# Mutating a minibinder against a DUF4825 domain-containing protein

The target is a DUF4825 domain-containing protein from Porphyromonas.

Target sequence: MNRKSTKEQTADAFIYKFKTPYVGDNTKVIGIVDNLEYPDGLKYSSIEIKSKDLTLLVKMKQRKNVERDKLFRDAVMTFALIDNLKSLRYVNSITNEIIATFNRDEVNQMLKKNYLQIPVSSATQLQV

Starting binder sequence: MPELSPREREDLADFFEEILREEGPKSEDPEAAREVLASLRFFRENPERVEDDLDDAMAAYAEMLLAALGVPPEERERRAEALRRRFEARRRR

Folding the sequences together gives this model.
Amino acid sequence: MNRKSTKEQTADAFIYKFKTPYVGDNTKVIGIVDNLEYPDGLKYSSIEIKSKDLTLLVKMKQRKNVERDKLFRDAVMTFALIDNLKSLRYVNSITNEIIATFNRDEVNQMLKKNYLQIPVSSATQLQV
Amino acid sequence: MPELSPREREDLADFFEEILREEGPKSEDPEAAREVLASLRFFRENPERVEDDLDDAMAAYAEMLLAALGVPPEERERRAEALRRRFEARRRR
Repeated sequence: MNRKSTKEQTADAFIYKFKTPYVGDNTKVIGIVDNLEYPDGLKYSSIEIKSKDLTLLVKMKQRKNVERDKLFRDAVMTFALIDNLKSLRYVNSITNEIIATFNRDEVNQMLKKNYLQIPVSSATQLQV
Repeated sequence: MPELSPREREDLADFFEEILREEGPKSEDPEAAREVLASLRFFRENPERVEDDLDDAMAAYAEMLLAALGVPPEERERRAEALRRRFEARRRR
């Protein structure tokens, strides 16, 4: 992912207004989830916040199987904007089956590794 | 999985809004208190978008309120439990 168009750069700056220290801040968390673009086959429906576990469930209407890697950028943005979030789960809103799970430590390690070698997508640039 | 009833949602929102209305303007960071109030309004108005149970919603708002009022992190668990008990006592009326 290279530099985005002016429209996409404005949309990225807009989502930062929803940055929050707390996963329980449902207004900000909803603002984040509403303003992310998801892979084809997934449509955001609702969230469930497990505040005691610092876990966010993003409930998706799922029309087809989607590879975990297609959600990685969305996960990176979500962790970047919610300071205390530890675990992020994308789940099928009807069946409650897990589509993908991401942990902050895992995501941080992947970003650090890629960030030190070759400039990656704009998602890694959003950590600043 | 148990969902908040409309009554529970209103009771919880009323409880935290009352505290924030009284103590938020006096805090060292009134903007943080206003942000928690905005979150409570959204919570009250958008039940279909946030599917928390009572315990998770209570924990989330207790932490946000105590942080906005400047309570040190090491005291928050104890103070959150006190808020939970206060909320439960209020609801028995």

All structures and effects on binding here are computed rather than measured, with each outcome judged from a prediction of the interface.

## Asp52Phe

Q: What happens when Asp52Phe puts an aromatic ring in a loop of the starting binder?

A: The predicted gain is large, and this becomes the best design so far. The starting binder has no reliable placement on the target, whereas this candidate docks with Phe52 against target Gly24 and Ile49. A nonpolar side chain probably suits that patch better than a charge, which is costly to bury.

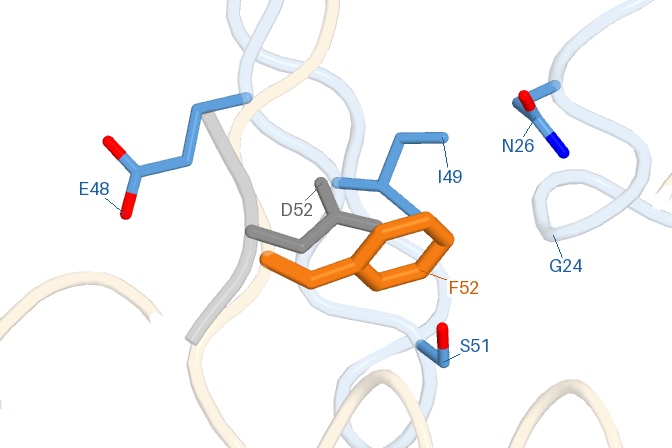
Asp52Phe, with the old side chain gray, the new one orange, and target residues including Gly24 and Ile49 blue. Here and below, any dashes link polar atoms that lie close in one sampled model; some don't hold up in repeat predictions, and the text doesn't count them.

## Glu51Trp + Asp56Glu

Q: How does the binder fare with Glu51Trp in the loop and Asp56Glu in helix 3?

A: It is predicted to bind much more weakly, so both mutations are dropped. Trp51 keeps the backbone hydrogen bonds to target Ile47 and Ile49 but loses the salt bridge to target Lys59. Glu56 still bonds to target Ser51 and Lys52, yet approaches the negative charge of target Asp53. Either change could be responsible.

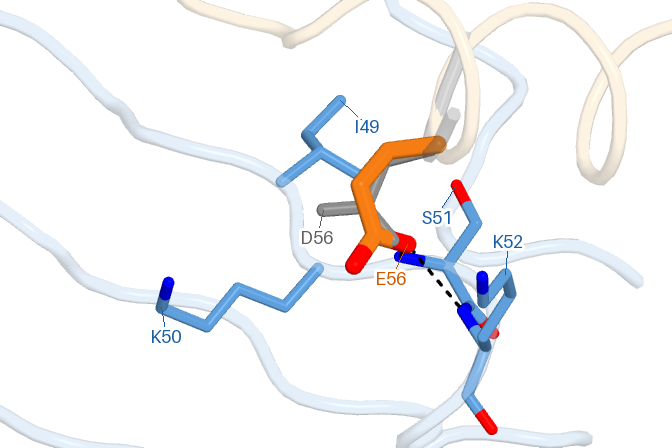
Asp56Glu beside target Lys50, Ser51 and Lys52.

## Arg49Leu + Glu63Arg

Q: What follows from pairing Arg49Leu in the loop with Glu63Arg in helix 3?

A: A large predicted loss follows, and the pair is discarded. Previously, Arg49 lay against target Ile30 and formed a salt bridge with target Asp34, while Glu63 touched target Tyr22. This candidate cannot be placed reliably, so its contacts are unknown. Removing one charge and reversing the other may both contribute.

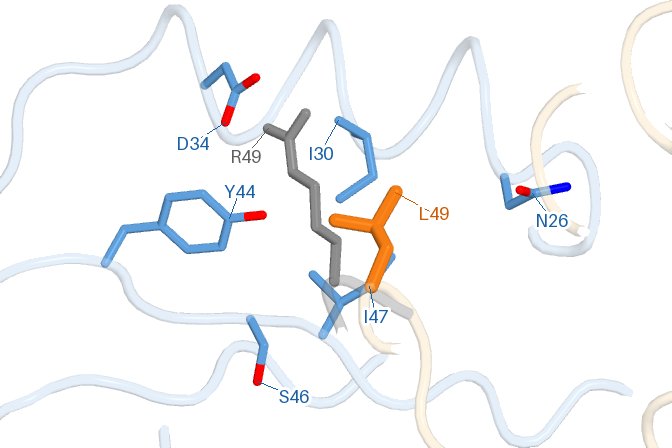
Arg49Leu, overlaid on the earlier design's pose, near target Ile30, Asp34 and Ile47.

## Ser39Ala + Phe52Ile

Q: What do Ser39Ala in helix 2 and Phe52Ile in the loop do together?

A: Predicted affinity stays about the same, and neither is kept. Ala39 loses serine's side-chain hydrogen bond to target Asn26 but retains the backbone one. Ile52 leaves target Gly24 while still meeting target Ile49, which suggests that nonpolar contact there matters more than an aromatic ring.

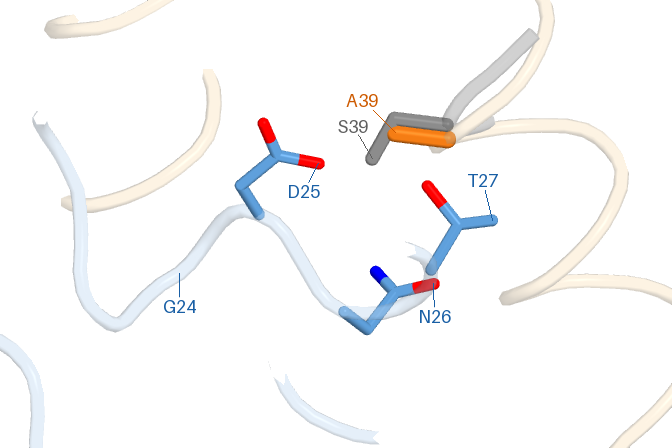
Ser39Ala near target Asp25, Asn26 and Thr27.

## Ser39Glu

Q: How does Ser39Glu, which adds a negative charge to helix 2, affect the interface?

A: The modelled interaction gets much weaker, and serine stays. Glu39 hydrogen-bonds to target Thr27 as well as Asn26, but its carboxylate sits close to target Asp25. Repulsion between the acids plausibly outweighs the added bonds.

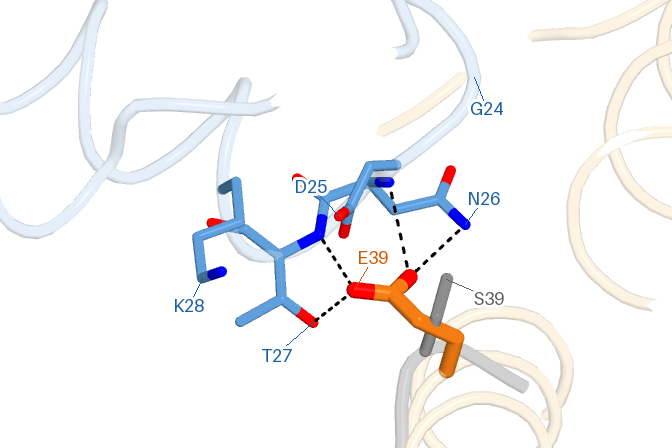
Ser39Glu with target Asp25, Asn26 and Thr27.

## Glu63Lys

Q: What is the effect of reversing a charge in helix 3 with Glu63Lys?

A: Predicted affinity decreases, so Glu63 remains. Both side chains rest against target Tyr22, and binder Asp56 even gains contact with target Ser51. The contacts do not explain this loss.

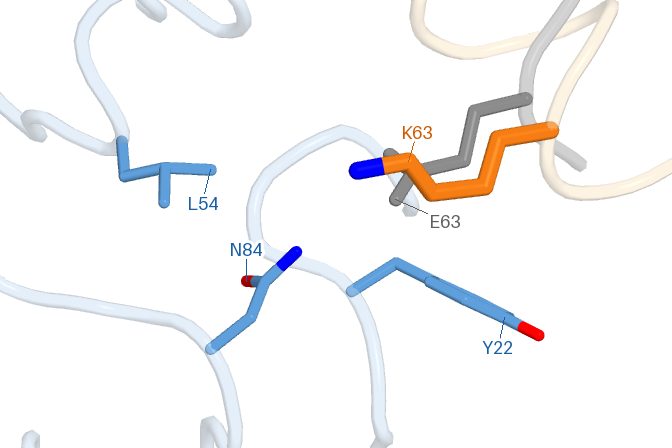
Glu63Lys near target Tyr22, Leu54 and Asn84.

## Arg49Gln + Phe52His

Q: How does the loop respond to Arg49Gln + Phe52His?

A: This candidate is predicted to bind more weakly and is set aside. Gln49 preserves the backbone bond to target Ile47 but gives up arginine's contact with target Ile30 and its salt bridge to target Asp34. His52 touches target Ile49 but no longer Gly24. The missing arginine is a plausible cause, though the more polar histidine could share the blame.

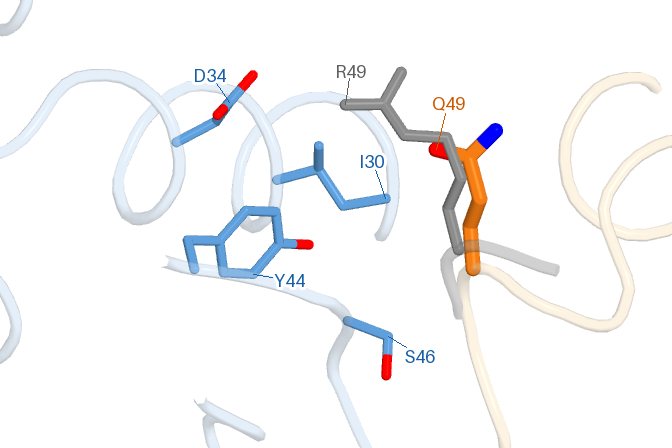
Arg49Gln beside target Ile30 and Asp34.

## Phe43Val

Q: Does shrinking a helix 2 side chain with Phe43Val make a difference?

A: The modelled interaction is essentially unchanged, and Phe43 is retained. Phenylalanine only grazes target Asn26, whereas valine sits against it. Elsewhere, binder Ser39 gains a hydrogen bond to target Asp25, binder Glu35 comes near that same acid, and Phe52 leaves target Gly24. These shifts may offset one another.

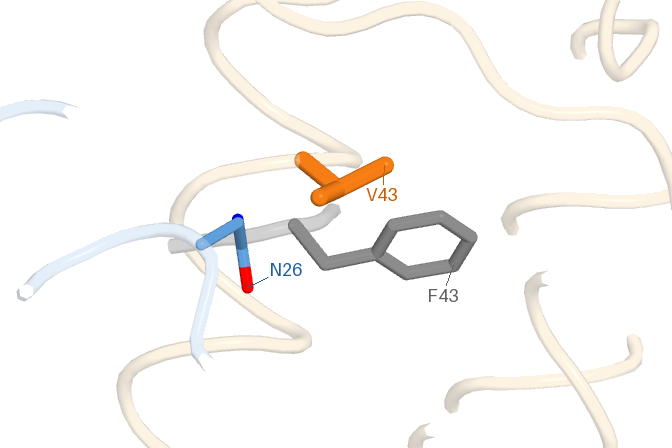
Phe43Val next to target Asn26.

## Ala60Leu

Q: What comes of adding nonpolar bulk to helix 3 with Ala60Leu?

A: The result is a predicted loss, and alanine stays. Ala60 only brushes target Gly24 and Ser51, while leucine presses against both and reaches target Ile49. However, binder Asp56 loses backbone-mediated hydrogen bonds with target Ser51 and Lys52, gaining a side-chain bond to Ser51 instead. The extra bulk seems to disturb its neighbors.

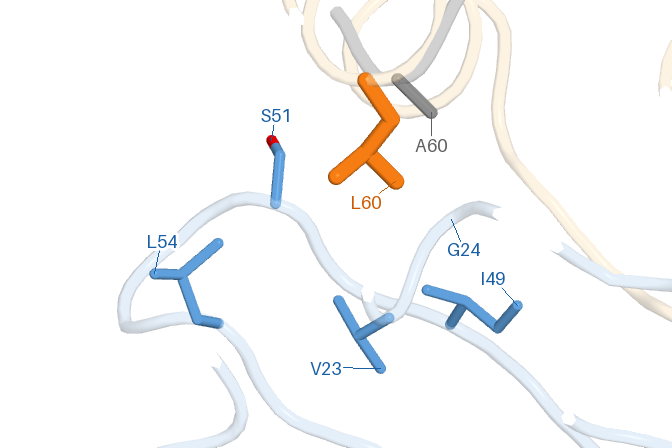
Ala60Leu among target Gly24, Ile49 and Ser51.

## Glu51His + Ala62Ser

Q: What changes with Glu51His in the loop and Ala62Ser in helix 3?

A: Predicted affinity holds about level, so the pair is not adopted. His51 lacks the salt bridge to target Lys59, but it also removes a negative charge beside target Glu48, possibly an even trade. The backbone bonds to target Ile47 and Ile49 persist. Binder position 62 makes no lasting target contact with either side chain.

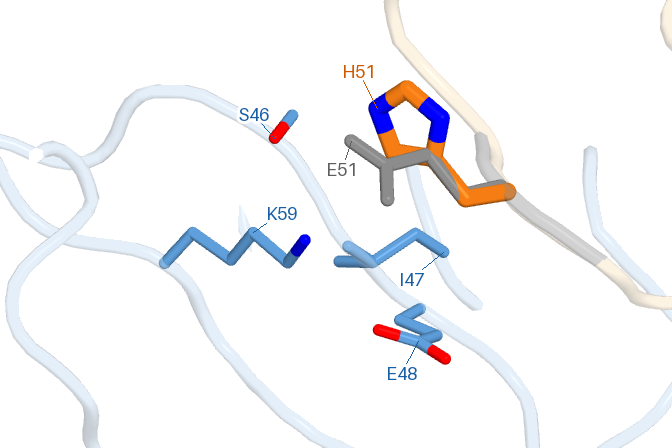
Glu51His near target Ile47, Glu48 and Lys59.

## Ala60Gln

Q: How does a longer, polar side chain fare in helix 3 with Ala60Gln?

A: The modelled interaction gets weaker, and the mutation is dropped. Gln60 reaches further than alanine and hydrogen-bonds to the backbone of target Gly24, but binder Met64 loses its contact with that glycine. Since leucine also brings a predicted loss, this position probably has room only for something small.

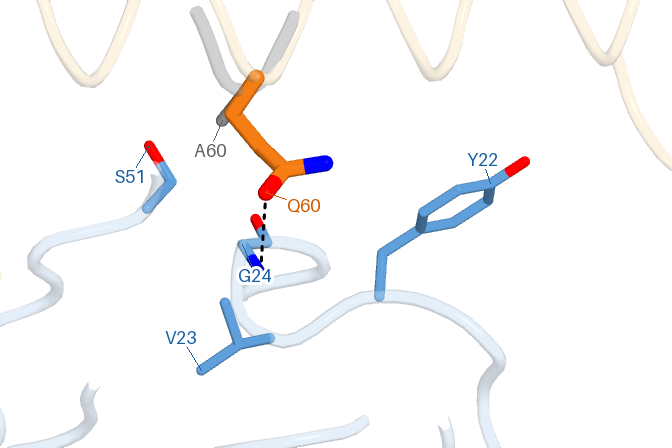
Ala60Gln beside target Gly24 and Ser51.

## Ser39Asn + Glu51His

Q: What happens when Ser39Asn in helix 2 accompanies Glu51His?

A: The binder is predicted to bind more tightly, and both mutations join Phe52 in the best design so far. Where serine bonded only to target Asn26, Asn39 also hydrogen-bonds to target Asp25 and Thr27. His51 loses the bridge to target Lys59, escapes the like charge of target Glu48 and bonds to target Ser46. A neutral amide can donate a hydrogen bond to Asp25, which may explain the contrast with Glu39, but neither mutation is tested alone.

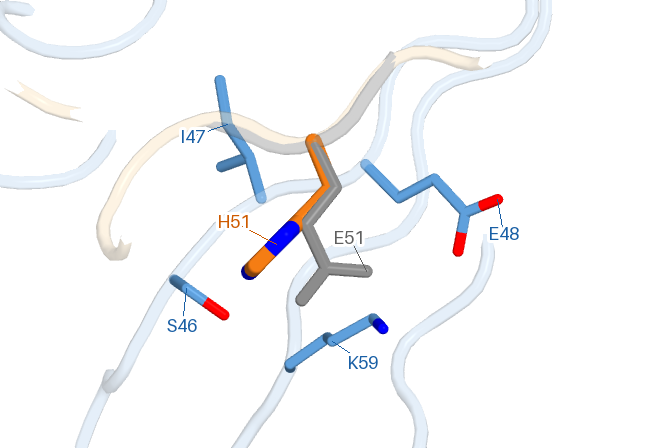
Glu51His with target Ser46, Glu48 and Lys59.

## Glu35Gln

Q: What does Glu35Gln, an exchange of acid for amide in helix 2, do?

A: Predicted affinity increases, and Gln35 is carried forward. Glu35 has no stable partner on the target, whereas glutamine hydrogen-bonds to target Asp25 and Thr27. Binder Asn39 also rearranges its bonds with target Asn26. The surface around Asp25 again appears to prefer a neutral donor to a negative charge.

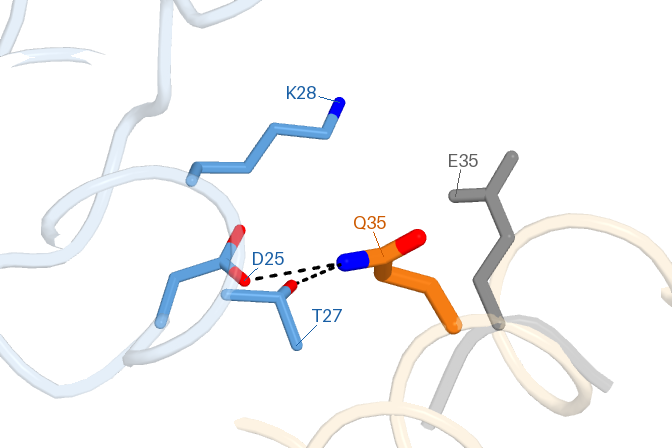
Glu35Gln near target Asp25, Thr27 and Lys28.

## Asp55Glu

Q: Does lengthening an acidic side chain in helix 3 with Asp55Glu matter?

A: There is no clear predicted gain or loss, and Asp55 stays. Aspartate hardly reaches target Lys52, while glutamate forms a salt bridge with it. Such bridges often add little when water competes for both charges, as may be the case here.

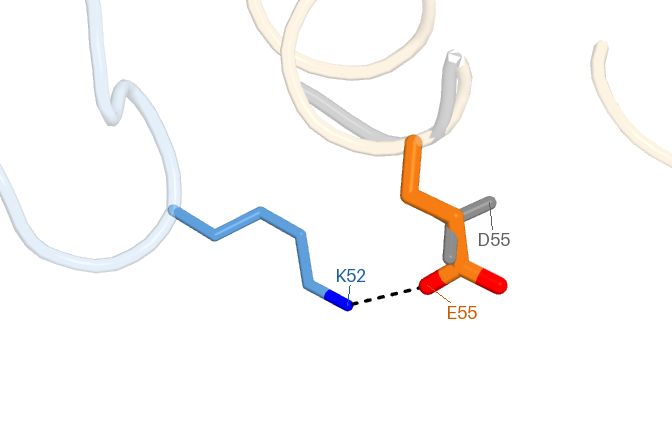
Asp55Glu next to target Lys52.

## Ala62Ser + Met64Gln

Q: How does making helix 3 more polar with Ala62Ser + Met64Gln turn out?

A: The candidate is predicted to bind about as tightly as the best design so far and is not kept. Binder position 62 still has no consistent target contact. Met64 lies against target Tyr22, Gly24 and Asp25, and glutamine replaces that packing with a hydrogen bond to the Gly24 backbone, which perhaps compensates.

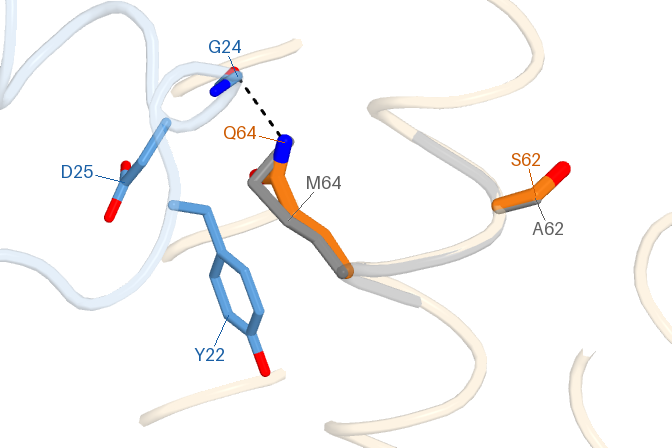
Ala62Ser + Met64Gln with target Tyr22, Gly24 and Asp25.

## Ala59Gln

Q: What results from the larger side chain of Ala59Gln in helix 3?

A: The modelled interaction is about as strong as before, so Ala59 remains. Glutamine keeps alanine's contact with target Lys52 and adds target Ser51, while binder Asp55 gains a salt bridge to Lys52. As with Asp55Glu, further contact with this lysine seems to be worth little.

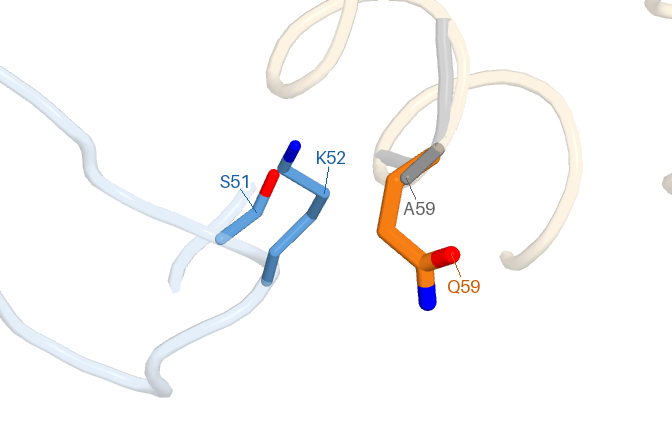
Ala59Gln beside target Ser51 and Lys52.

## Phe42Pro

Q: What is the effect of Phe42Pro in helix 2?

A: Predicted affinity decreases sharply, and the mutation is rejected. Phe42 covers target Thr27 and Ile30, whereas proline touches Asn26 and Thr27 but misses Ile30. Binder Gln35 also loses its bonds to target Asp25 and Thr27. Proline cannot donate a backbone hydrogen bond, so it may distort the helix in addition to removing the ring.

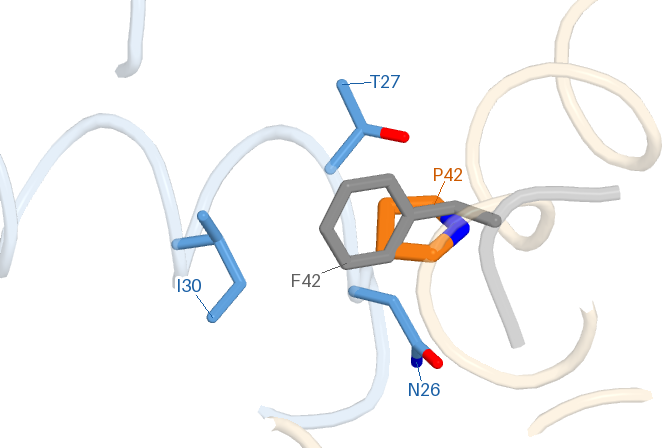
Phe42Pro near target Asn26, Thr27 and Ile30.

## Glu35Gln + Ser39Asn + Glu51His + Asp52Phe

The best design overall carries these four mutations. It has a confidently modelled interface and shows a large predicted gain over the start.

Final binder sequence: MPELSPREREDLADFFEEILREEGPKSEDPEAARQVLANLRFFRENPERVHFDLDDAMAAYAEMLLAALGVPPEERERRAEALRRRFEARRRR

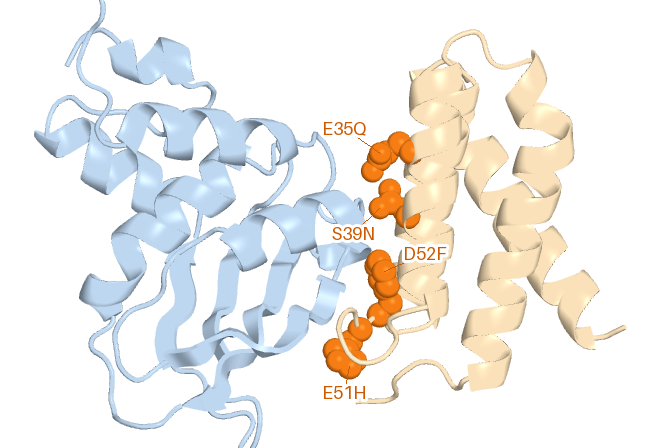
The final complex, with the target pale blue, the binder pale orange and the side chains that differ from the start as orange spheres.

In the binder's loop, the predictions favor a nonpolar residue at position 52 against target Ile49, and Arg49 reaching target Ile30 and Asp34. The backbones of binder residues 49 and 51 pair with the target strand at Ile47 and Ile49, with binder Val50 packed alongside. Glutamate or histidine can serve at position 51.

In helix 2, they favor neutral amides at positions 35 and 39, bonding around target Asp25, Asn26 and Thr27, with Phe42 over target Ile30. In helix 3, the favored design keeps Asp56 bonded to the backbone of target Ser51 and Lys52, a small Ala60, and Glu63 and Met64 against target Tyr22.

The predictions argue against acids near target Asp25 and, on the binder, against bulk at position 60, a positive charge at 63 and proline at 42. Added contacts alone are a poor guide, since several candidates gain them with no predicted benefit.